The target is PqqD, a small bacterial peptide chaperone involved in making the cofactor pyrroloquinoline quinone. The site lies on its helices, where a hydrophobic patch of Ala56, Val59, Ile89, Leu92, Leu96 and Leu99 runs between a loop carrying Leu52 and Asn53 and an acidic edge formed by Asp87, Asp88 and Asp91.

Target sequence: MPSIGEIRSPGASTDRMMSDLHLPRLGRGVRLKYDPVRQTQMLLRPEGALALNSSATVVLELCDGKRTVQEIIAELEAKYESTDIADDIRDLLASLAELGVVVYADR

Starting nanobody: QVQLVESGGGSVQAGGSLRLSCAASGVTGRLKRMGWFRQAPGKQREFVAAILVFFEFIYYADSVKGRFTITRDNAKNTMYLQMDSLKPEDTAVYYCNARVRTEGGSLGDYWGQGTQVTVSS

Co-folded model of the target and the binder:
Amino acid sequence: MPSIGEIRSPGASTDRMMSDLHLPRLGRGVRLKYDPVRQTQMLLRPEGALALNSSATVVLELCDGKRTVQEIIAELEAKYESTDIADDIRDLLASLAELGVVVYADR
Amino acid sequence: QVQLVESGGGSVQAGGSLRLSCAASGVTGRLKRMGWFRQAPGKQREFVAAILVFFEFIYYADSVKGRFTITRDNAKNTMYLQMDSLKPEDTAVYYCNARVRTEGGSLGDYWGQGTQVTVSS
Repeated sequence: MPSIGEIRSPGASTDRMMSDLHLPRLGRGVRLKYDPVRQTQMLLRPEGALALNSSATVVLELCDGKRTVQEIIAELEAKYESTDIADDIRDLLASLAELGVVVYADR
Repeated sequence: QVQLVESGGGSVQAGGSLRLSCAASGVTGRLKRMGWFRQAPGKQREFVAAILVFFEFIYYADSVKGRFTITRDNAKNTMYLQMDSLKPEDTAVYYCNARVRTEGGSLGDYWGQGTQVTVSS
């Protein structure tokens, strides 16, 4: 069965804390482009294009190689006025990394 | 205790359509992901489609992209898989999967019993 790997939680080990310090960015050949014909954001990859909903687009716009996962979590928790979405953000980033959409740069 | 019940399977000729449903009950925590997997005889179970619930992020296996559409009715905790342009290669038992963070903080995967889809040429 496929899995997205271990889910992070508050109070996690030093290894999970170091993962929050990673700098996610779009993978090689991956970029976002609005498609005015379909009226949707498209994730463009060498393997093809994926349509994105607005929520996933927001996360991907923050994956600039300059924000840590921790900083992305903080920005989105402020935007959504919620402290309970950190694991959802980590799960999305893990799924995107498994798809090759997101890669991590060292700090 | 999370329970998943699939329905909508059956037999169809190649090129036809089927719509699978998965009703989730007993979800007392936060539903993180819902998805579909399938297993043909003698093969390993393979990913078909999934929704990450909070971000509404939907993704598909390459083999079904453009033919299958996953949707979810949040009000009913029910997920659907619309399967169009079916091929004999799509013959399999289709399983619903849900990943739930319980009120106790544990993350669990739950599976339905499966529904048979048979596509004849």

Numbering runs sequentially along each chain and follows no antibody scheme. Every structure here is computed, and every binding outcome is inferred from those structures rather than measured.

The starting nanobody, our first lead, lays CDR2 residues Leu52, Phe54, Phe55 and Phe57 against the helices, while the backbone at its positions 55 and 56 hydrogen-bonds to target Asn53. Its Lys32 and Arg101 form salt bridges at the acidic edge.

The first mutant is F57T/R99Y. Binder Phe57 rests on target Leu52, Ala56, Leu92, Leu96 and Leu99, while Arg99 in CDR3 only grazes target Ile4. This is probably a much worse binder, and no reliable pose emerges. A small polar threonine would cover the leucines poorly, though the two edits cannot be separated.

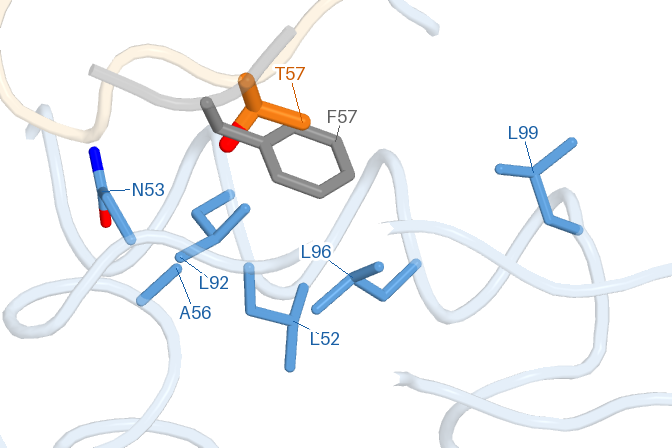
F57T beside target Leu52, Leu92, Leu96 and Leu99, with the old side chain gray, the new one orange and target residues blue. In every panel, a dashed line is a polar contact in that particular model; the text counts only contacts that most of the models share.

K32Y/R33I changes two neighbors in CDR1: Lys32, which pairs with target Asp88, and Arg33, which brushes target Ile4. The edits are predicted to make the nanobody bind worse. The model cannot place it confidently, so there are no new contacts to read, but two positive charges have gone from near an acidic surface.

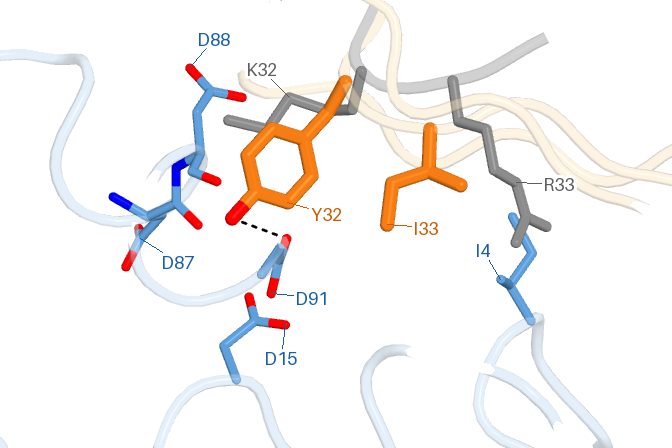
K32Y/R33I with target Ile4, Asp87, Asp88 and Asp91.

In K32H/F55Y, the same lysine is replaced along with Phe55, which sits among target Ser55, Val59, Asp88, Ile89 and Leu92. Predicted binding is greatly diminished, with no dependable pose. Histidine is mostly uncharged, and tyrosine brings a hydroxyl into largely nonpolar surroundings, so either could be responsible.

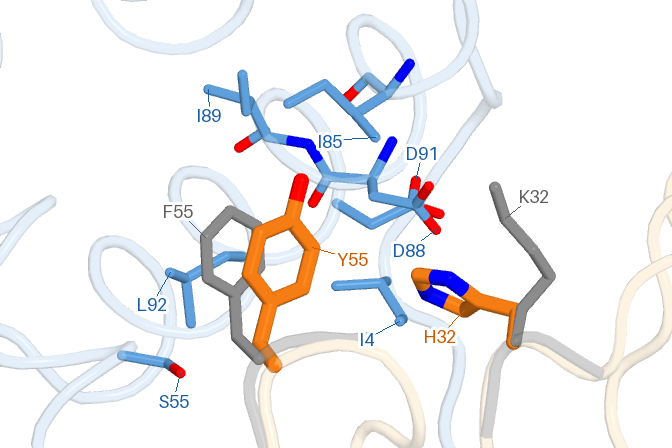
K32H/F55Y laid onto the earlier pose, near target Ser55, Asp88, Ile89 and Leu92.

F57I/R101Q replaces the ring on the leucine patch and the CDR3 arginine that pairs with target Asp87. It sharply weakens predicted binding, and the docking becomes uncertain. Hydrophobic bulk and a salt bridge are given up together, so the cost cannot be assigned.

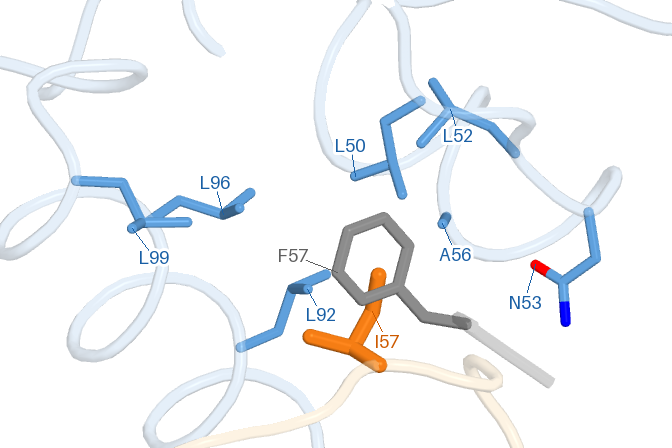
F57I with target Leu52, Ala56, Leu92, Leu96 and Leu99.

F54D alters a CDR2 ring that lies against target Ile85 and Asp88. The result is probably a far worse binder, without a trustworthy pose. The likely reason is that aspartate loses the packing and sets a negative charge beside Asp88.

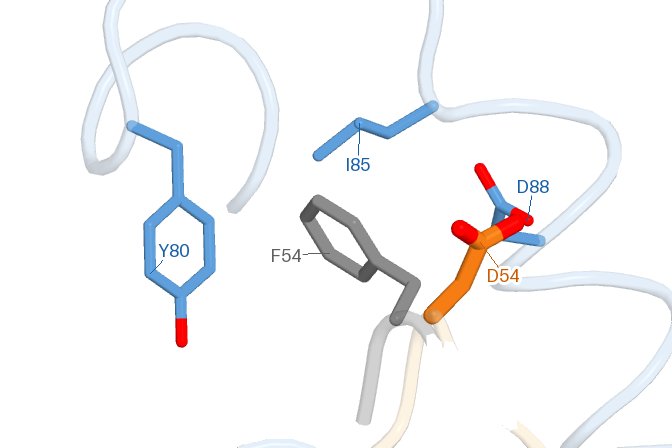
F54D laid onto the earlier pose, with target Tyr80, Ile85 and Asp88.

R33I now comes alone, replacing the arginine that skims target Ile4. It makes the nanobody bind better in the prediction and becomes the current lead. The pose shifts and Ile33 packs against Ile4, plausibly a better match for a nonpolar neighbor. This also points to K32Y as the trouble in the earlier pair.

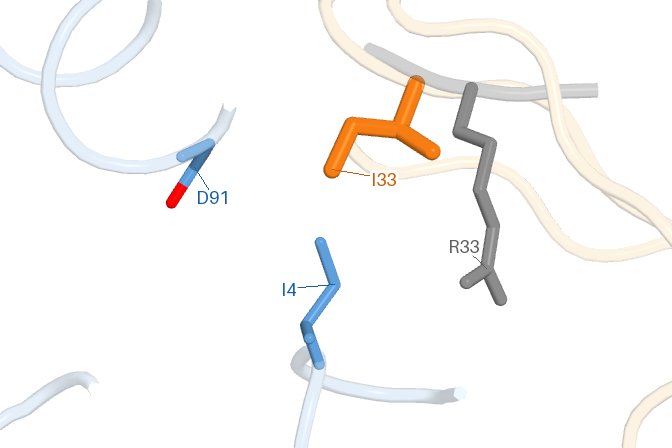
R33I with target Ile4 and Asp91.

K32P/Y59W removes the lysine paired with target Asp88 and enlarges Tyr59, a CDR2 residue resting on target Leu99. Modelled binding is severely diminished, and no convincing pose is found. Proline loses the charge and constrains the backbone, while tryptophan may be too large; either might explain it.

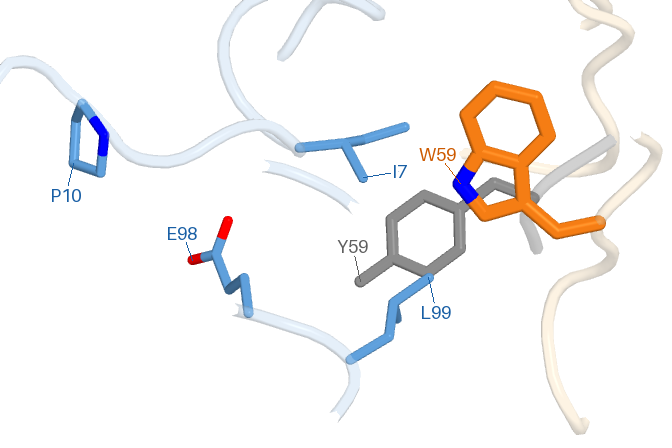
Y59W with target Ile7, Pro10, Glu98 and Leu99.

F57L edits the ring that, in the current lead, touches target Leu52, Leu92, Ser95, Leu96 and Leu99. It weakens predicted binding. Leu57 keeps only Leu92 and Leu96, suggesting that leucine fits this patch less well in this pose.

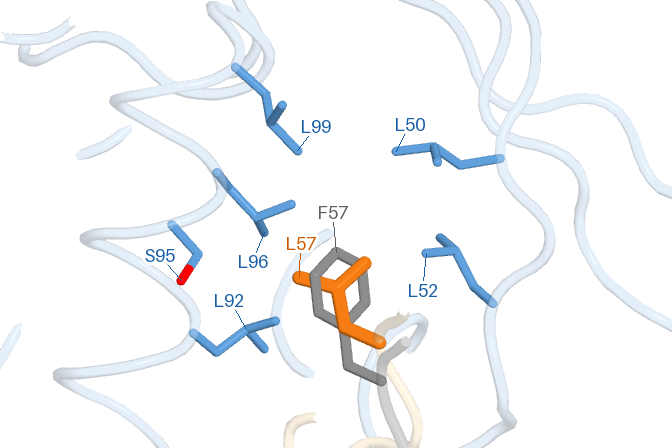
F57L with target Leu52, Leu92, Ser95, Leu96 and Leu99.

Y59H returns to the binder tyrosine on target Leu99. This is probably a better binder, and it becomes the current lead. His59 keeps Leu99, adds packing against target Arg8 and Glu98, and hydrogen-bonds to Ser95. A compact ring with polar nitrogens seems to suit this border between nonpolar and polar surface.

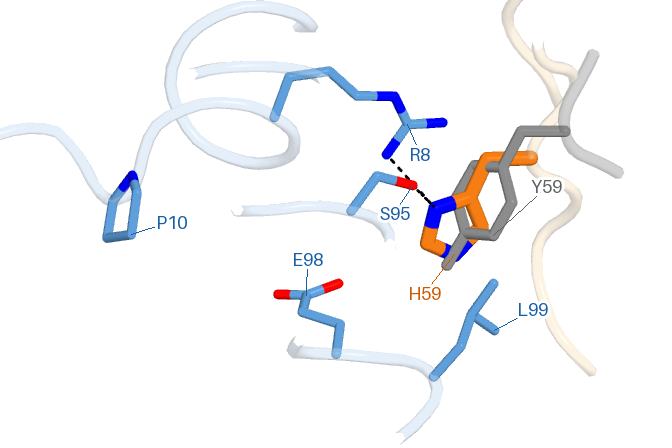
Y59H with target Arg8, Ser95, Glu98 and Leu99.

Next is K32R/L107N. Lys32 by now forms salt bridges with target Asp84 and Asp88 and hydrogen-bonds to the Asp84 backbone, while Leu107 in CDR3 hardly reaches target Asp87. The pair is expected to make the nanobody bind better, and both edits are carried forward. In a shifted pose, Arg32 bridges to Asp88 and Asp91 and lies against Asp87, to which Asn107 hydrogen-bonds. Arginine's broad charged group and asparagine's amide both suit carboxylates, so neither gets sole credit.

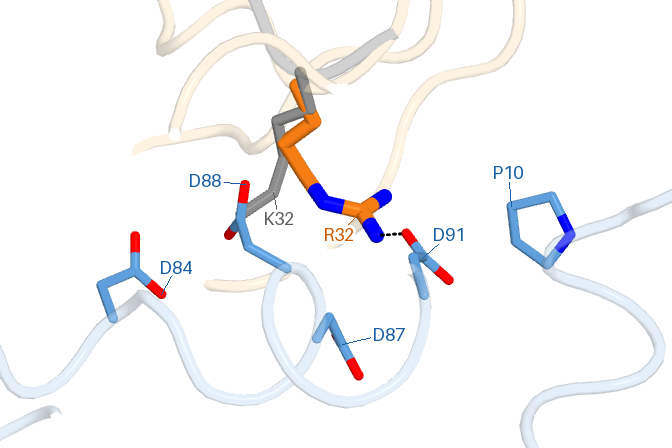
K32R with target Asp84, Asp87, Asp88 and Asp91.

F57I is then tried alone, with Phe57 still spread across the target's leucines and Ser95. Predicted binding is essentially unaffected, and the current lead stays. Ile57 packs only on Leu92. Binder Phe54 gains a backbone hydrogen bond to target Asn53 but leaves Tyr80, and His59 loses its packing on Ser95. The contacts do not explain why isoleucine is tolerated when leucine was not. The result casts suspicion on R101Q in the earlier pair, although the background has changed.

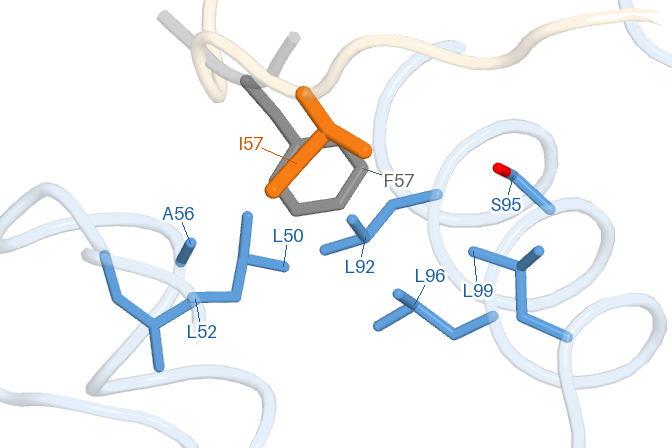
F57I with target Leu52, Leu92, Leu96 and Leu99.

F54Y/I58P adds a hydroxyl to the ring touching target Tyr80, Ile85 and Asp88, and replaces a CDR2 isoleucine with no steady target contact. It improves predicted binding and becomes the current lead. Tyr54 keeps Ile85 and Asp88, trades Tyr80 for Ser55, and hydrogen-bonds through its backbone to Asn53; Pro58 just grazes Ser95. Elsewhere, binder Phe37 and Asn97 meet target Pro10 and binder Leu52 meets Ile7, while the Phe57 contact with Ser95 and the Asn107 hydrogen bond disappear. Proline may stiffen the loop favorably, but neither edit is isolated.

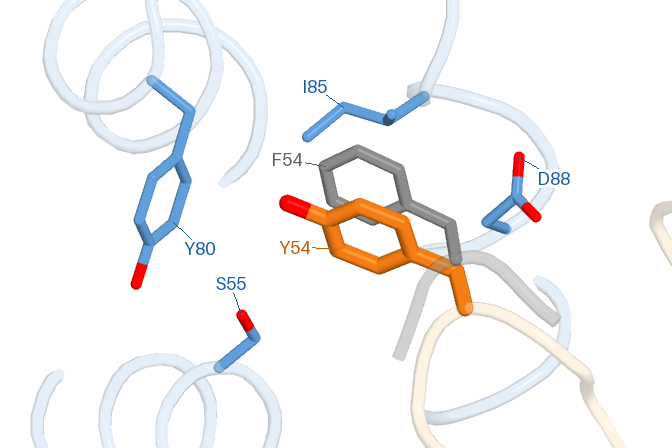
F54Y with target Ser55, Tyr80, Ile85 and Asp88.

D109L changes a CDR3 aspartate that lightly brushes target Pro10 and Gly11. It is probably a neutral change and is not kept. Leu109 finds no steady partner. The pose shifts, bringing Arg32 onto target Asp87 while framework Phe37 and Phe47 lose contacts in the target's N-terminal loop, and these changes may cancel.

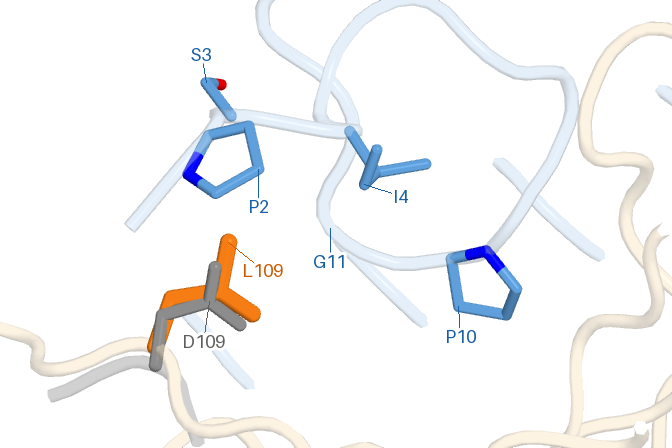
D109L with target Ile4, Pro10 and Gly11.

Y54E replaces the ring lying on target Ser55, Ile85 and Asp88. The model has it binding much worse, with no settled pose. As with aspartate, the likely problem is an acid next to Asp88 in place of aromatic packing.

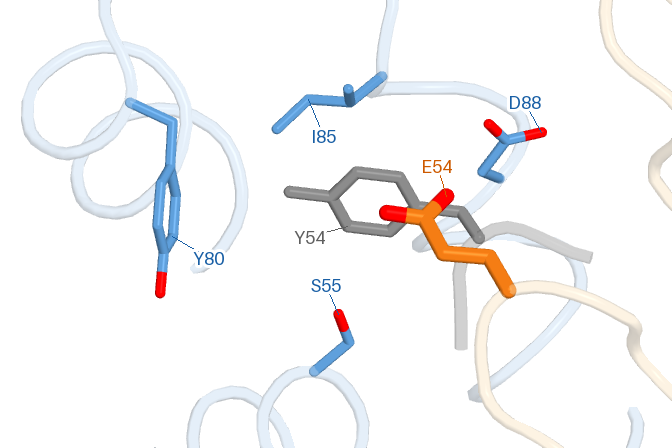
Y54E with target Ser55, Tyr80, Ile85 and Asp88.

L52T/F55W shrinks binder Leu52, which touches target Ile7, Asp91 and Leu92, and enlarges Phe55, nestled among Ala56, Val59, Ile89 and Leu92. Computed binding is greatly diminished, and the placement is unreliable. Tryptophan may overfill the pocket, threonine may leave a gap, or both.

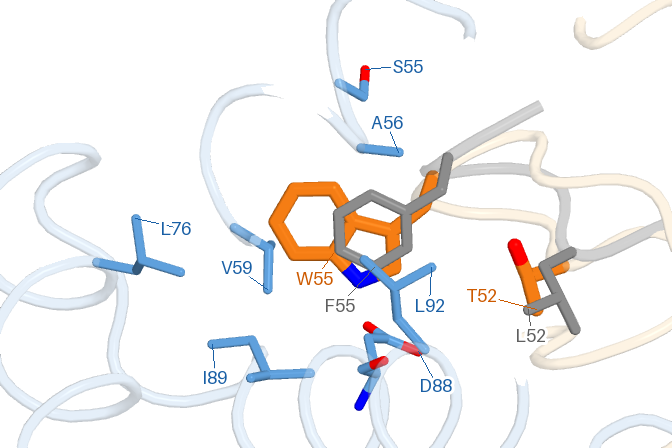
L52T/F55W with target Ala56, Val59, Ile89 and Leu92.

I33W/E56Q edits two residues now at the margin: Ile33 skims target Ile7 and Asp91, and Glu56 skims target Asn53. It weakens predicted binding. Trp33 packs on Ile4, Gln56 stays marginal and Phe57 regains Ser95, but binder Phe37, Asn97 and Leu52 lose their hold on target Pro10 and Ile7. The bulky indole may displace that loop, though E56Q could contribute.

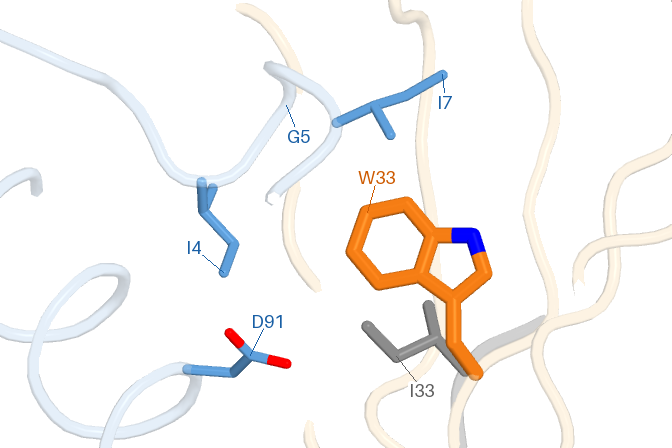
I33W with target Ile4, Gly5, Ile7 and Asp91.

R32F/P58N replaces the arginine bridging target Asp88 and Asp91 and the proline near target Ser95. This is probably a far worse binder, with no credible pose. Losing the charge fits the earlier results at position 32, but a looser CDR2 could also matter.

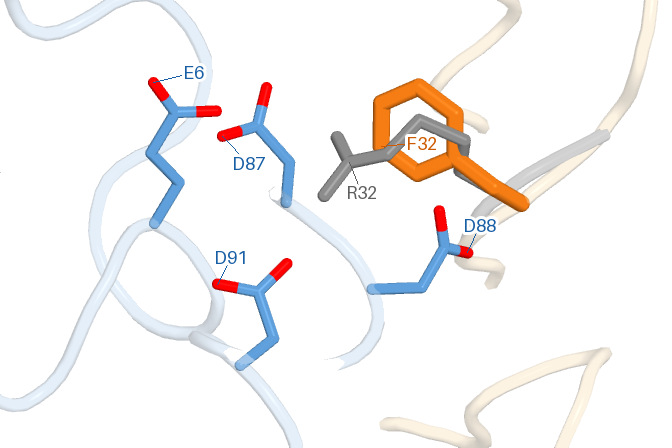
R32F laid onto the earlier pose, with target Asp87, Asp88 and Asp91.

Y54F/R99V takes the hydroxyl off the ring on target Ser55, Ile85 and Asp88, and replaces Arg99, which now packs on target Ile7 and Pro10 and hydrogen-bonds to the backbone of Glu6 and Ile7. The nanobody is predicted to bind about the same, so the current lead stays. Phe54 keeps the tyrosine's contacts and adds Tyr80, while Val99 merely brushes Gly5. Arg32 gains target Asp87 as the framework loses some contacts with the N-terminal loop. Unless the edits offset each other, neither the hydroxyl nor Arg99 seems essential.

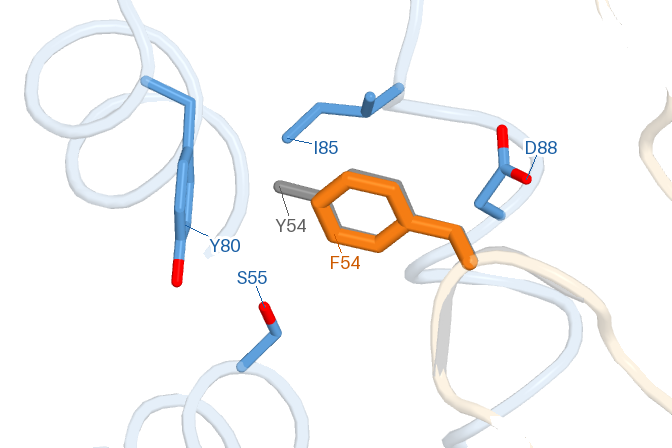
Y54F with target Ser55, Tyr80, Ile85 and Asp88.

R32N changes only the arginine paired with target Asp88 and Asp91. Predicted binding is strongly diminished. Asn32 hydrogen-bonds to Asp88, but the salt bridges are gone and the pose shifts: binder Ile33 and Phe37 find new partners near the target's N-terminus, while Phe37 and Phe47 leave Arg8. A short neutral side chain apparently cannot stand in for a long positive one.

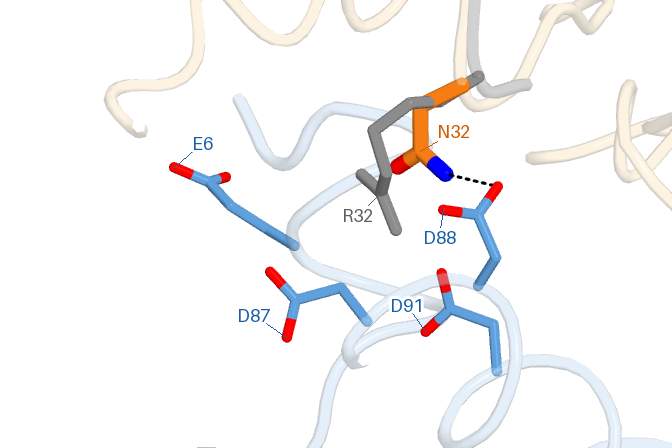
R32N with target Asp87, Asp88 and Asp91.

The best design overall is therefore K32R/R33I/F54Y/I58P/Y59H/L107N. It has a confidently modelled interface and is predicted to bind far better than the starting nanobody.

Final nanobody: QVQLVESGGGSVQAGGSLRLSCAASGVTGRLRIMGWFRQAPGKQREFVAAILVYFEFPHYADSVKGRFTITRDNAKNTMYLQMDSLKPEDTAVYYCNARVRTEGGSNGDYWGQGTQVTVSS

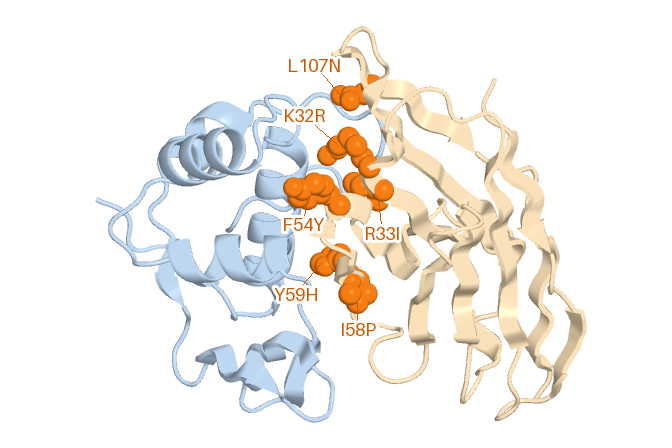
The final complex, with the target pale blue, the binder pale orange and side chains that differ from the start as orange spheres.

Against this target, the predictions favor a hydrophobic CDR2 flanked by positive charge. Binder position 32 needs lysine or arginine facing target Asp88, and every mutant without one fares worse. Binder Arg30 and Arg101 extend that charge matching across target Asp84, Asp87 and Asp88. Position 54 favors phenylalanine or tyrosine against target Ile85. Phe55 fills the pocket at target Val59, Ile89 and Leu92, though its replacements were only tried in pairs. Phe57 covers the target's leucine patch, with isoleucine tolerated in one background and leucine worse in another.

Around that core, the models favor histidine at 59 beside target Ser95 and Glu98, and isoleucine over arginine at 33. Pro58 and Asn107 belong to favorable pairs but are unproven alone. Framework Phe37 and Phe47 add packing on the target's N-terminal loop, though those contacts vary between poses. The predictions argue most clearly against an acid at 54 or a neutral residue at 32, and more tentatively against larger rings at 33, 55 and 59 or the loss of Arg101.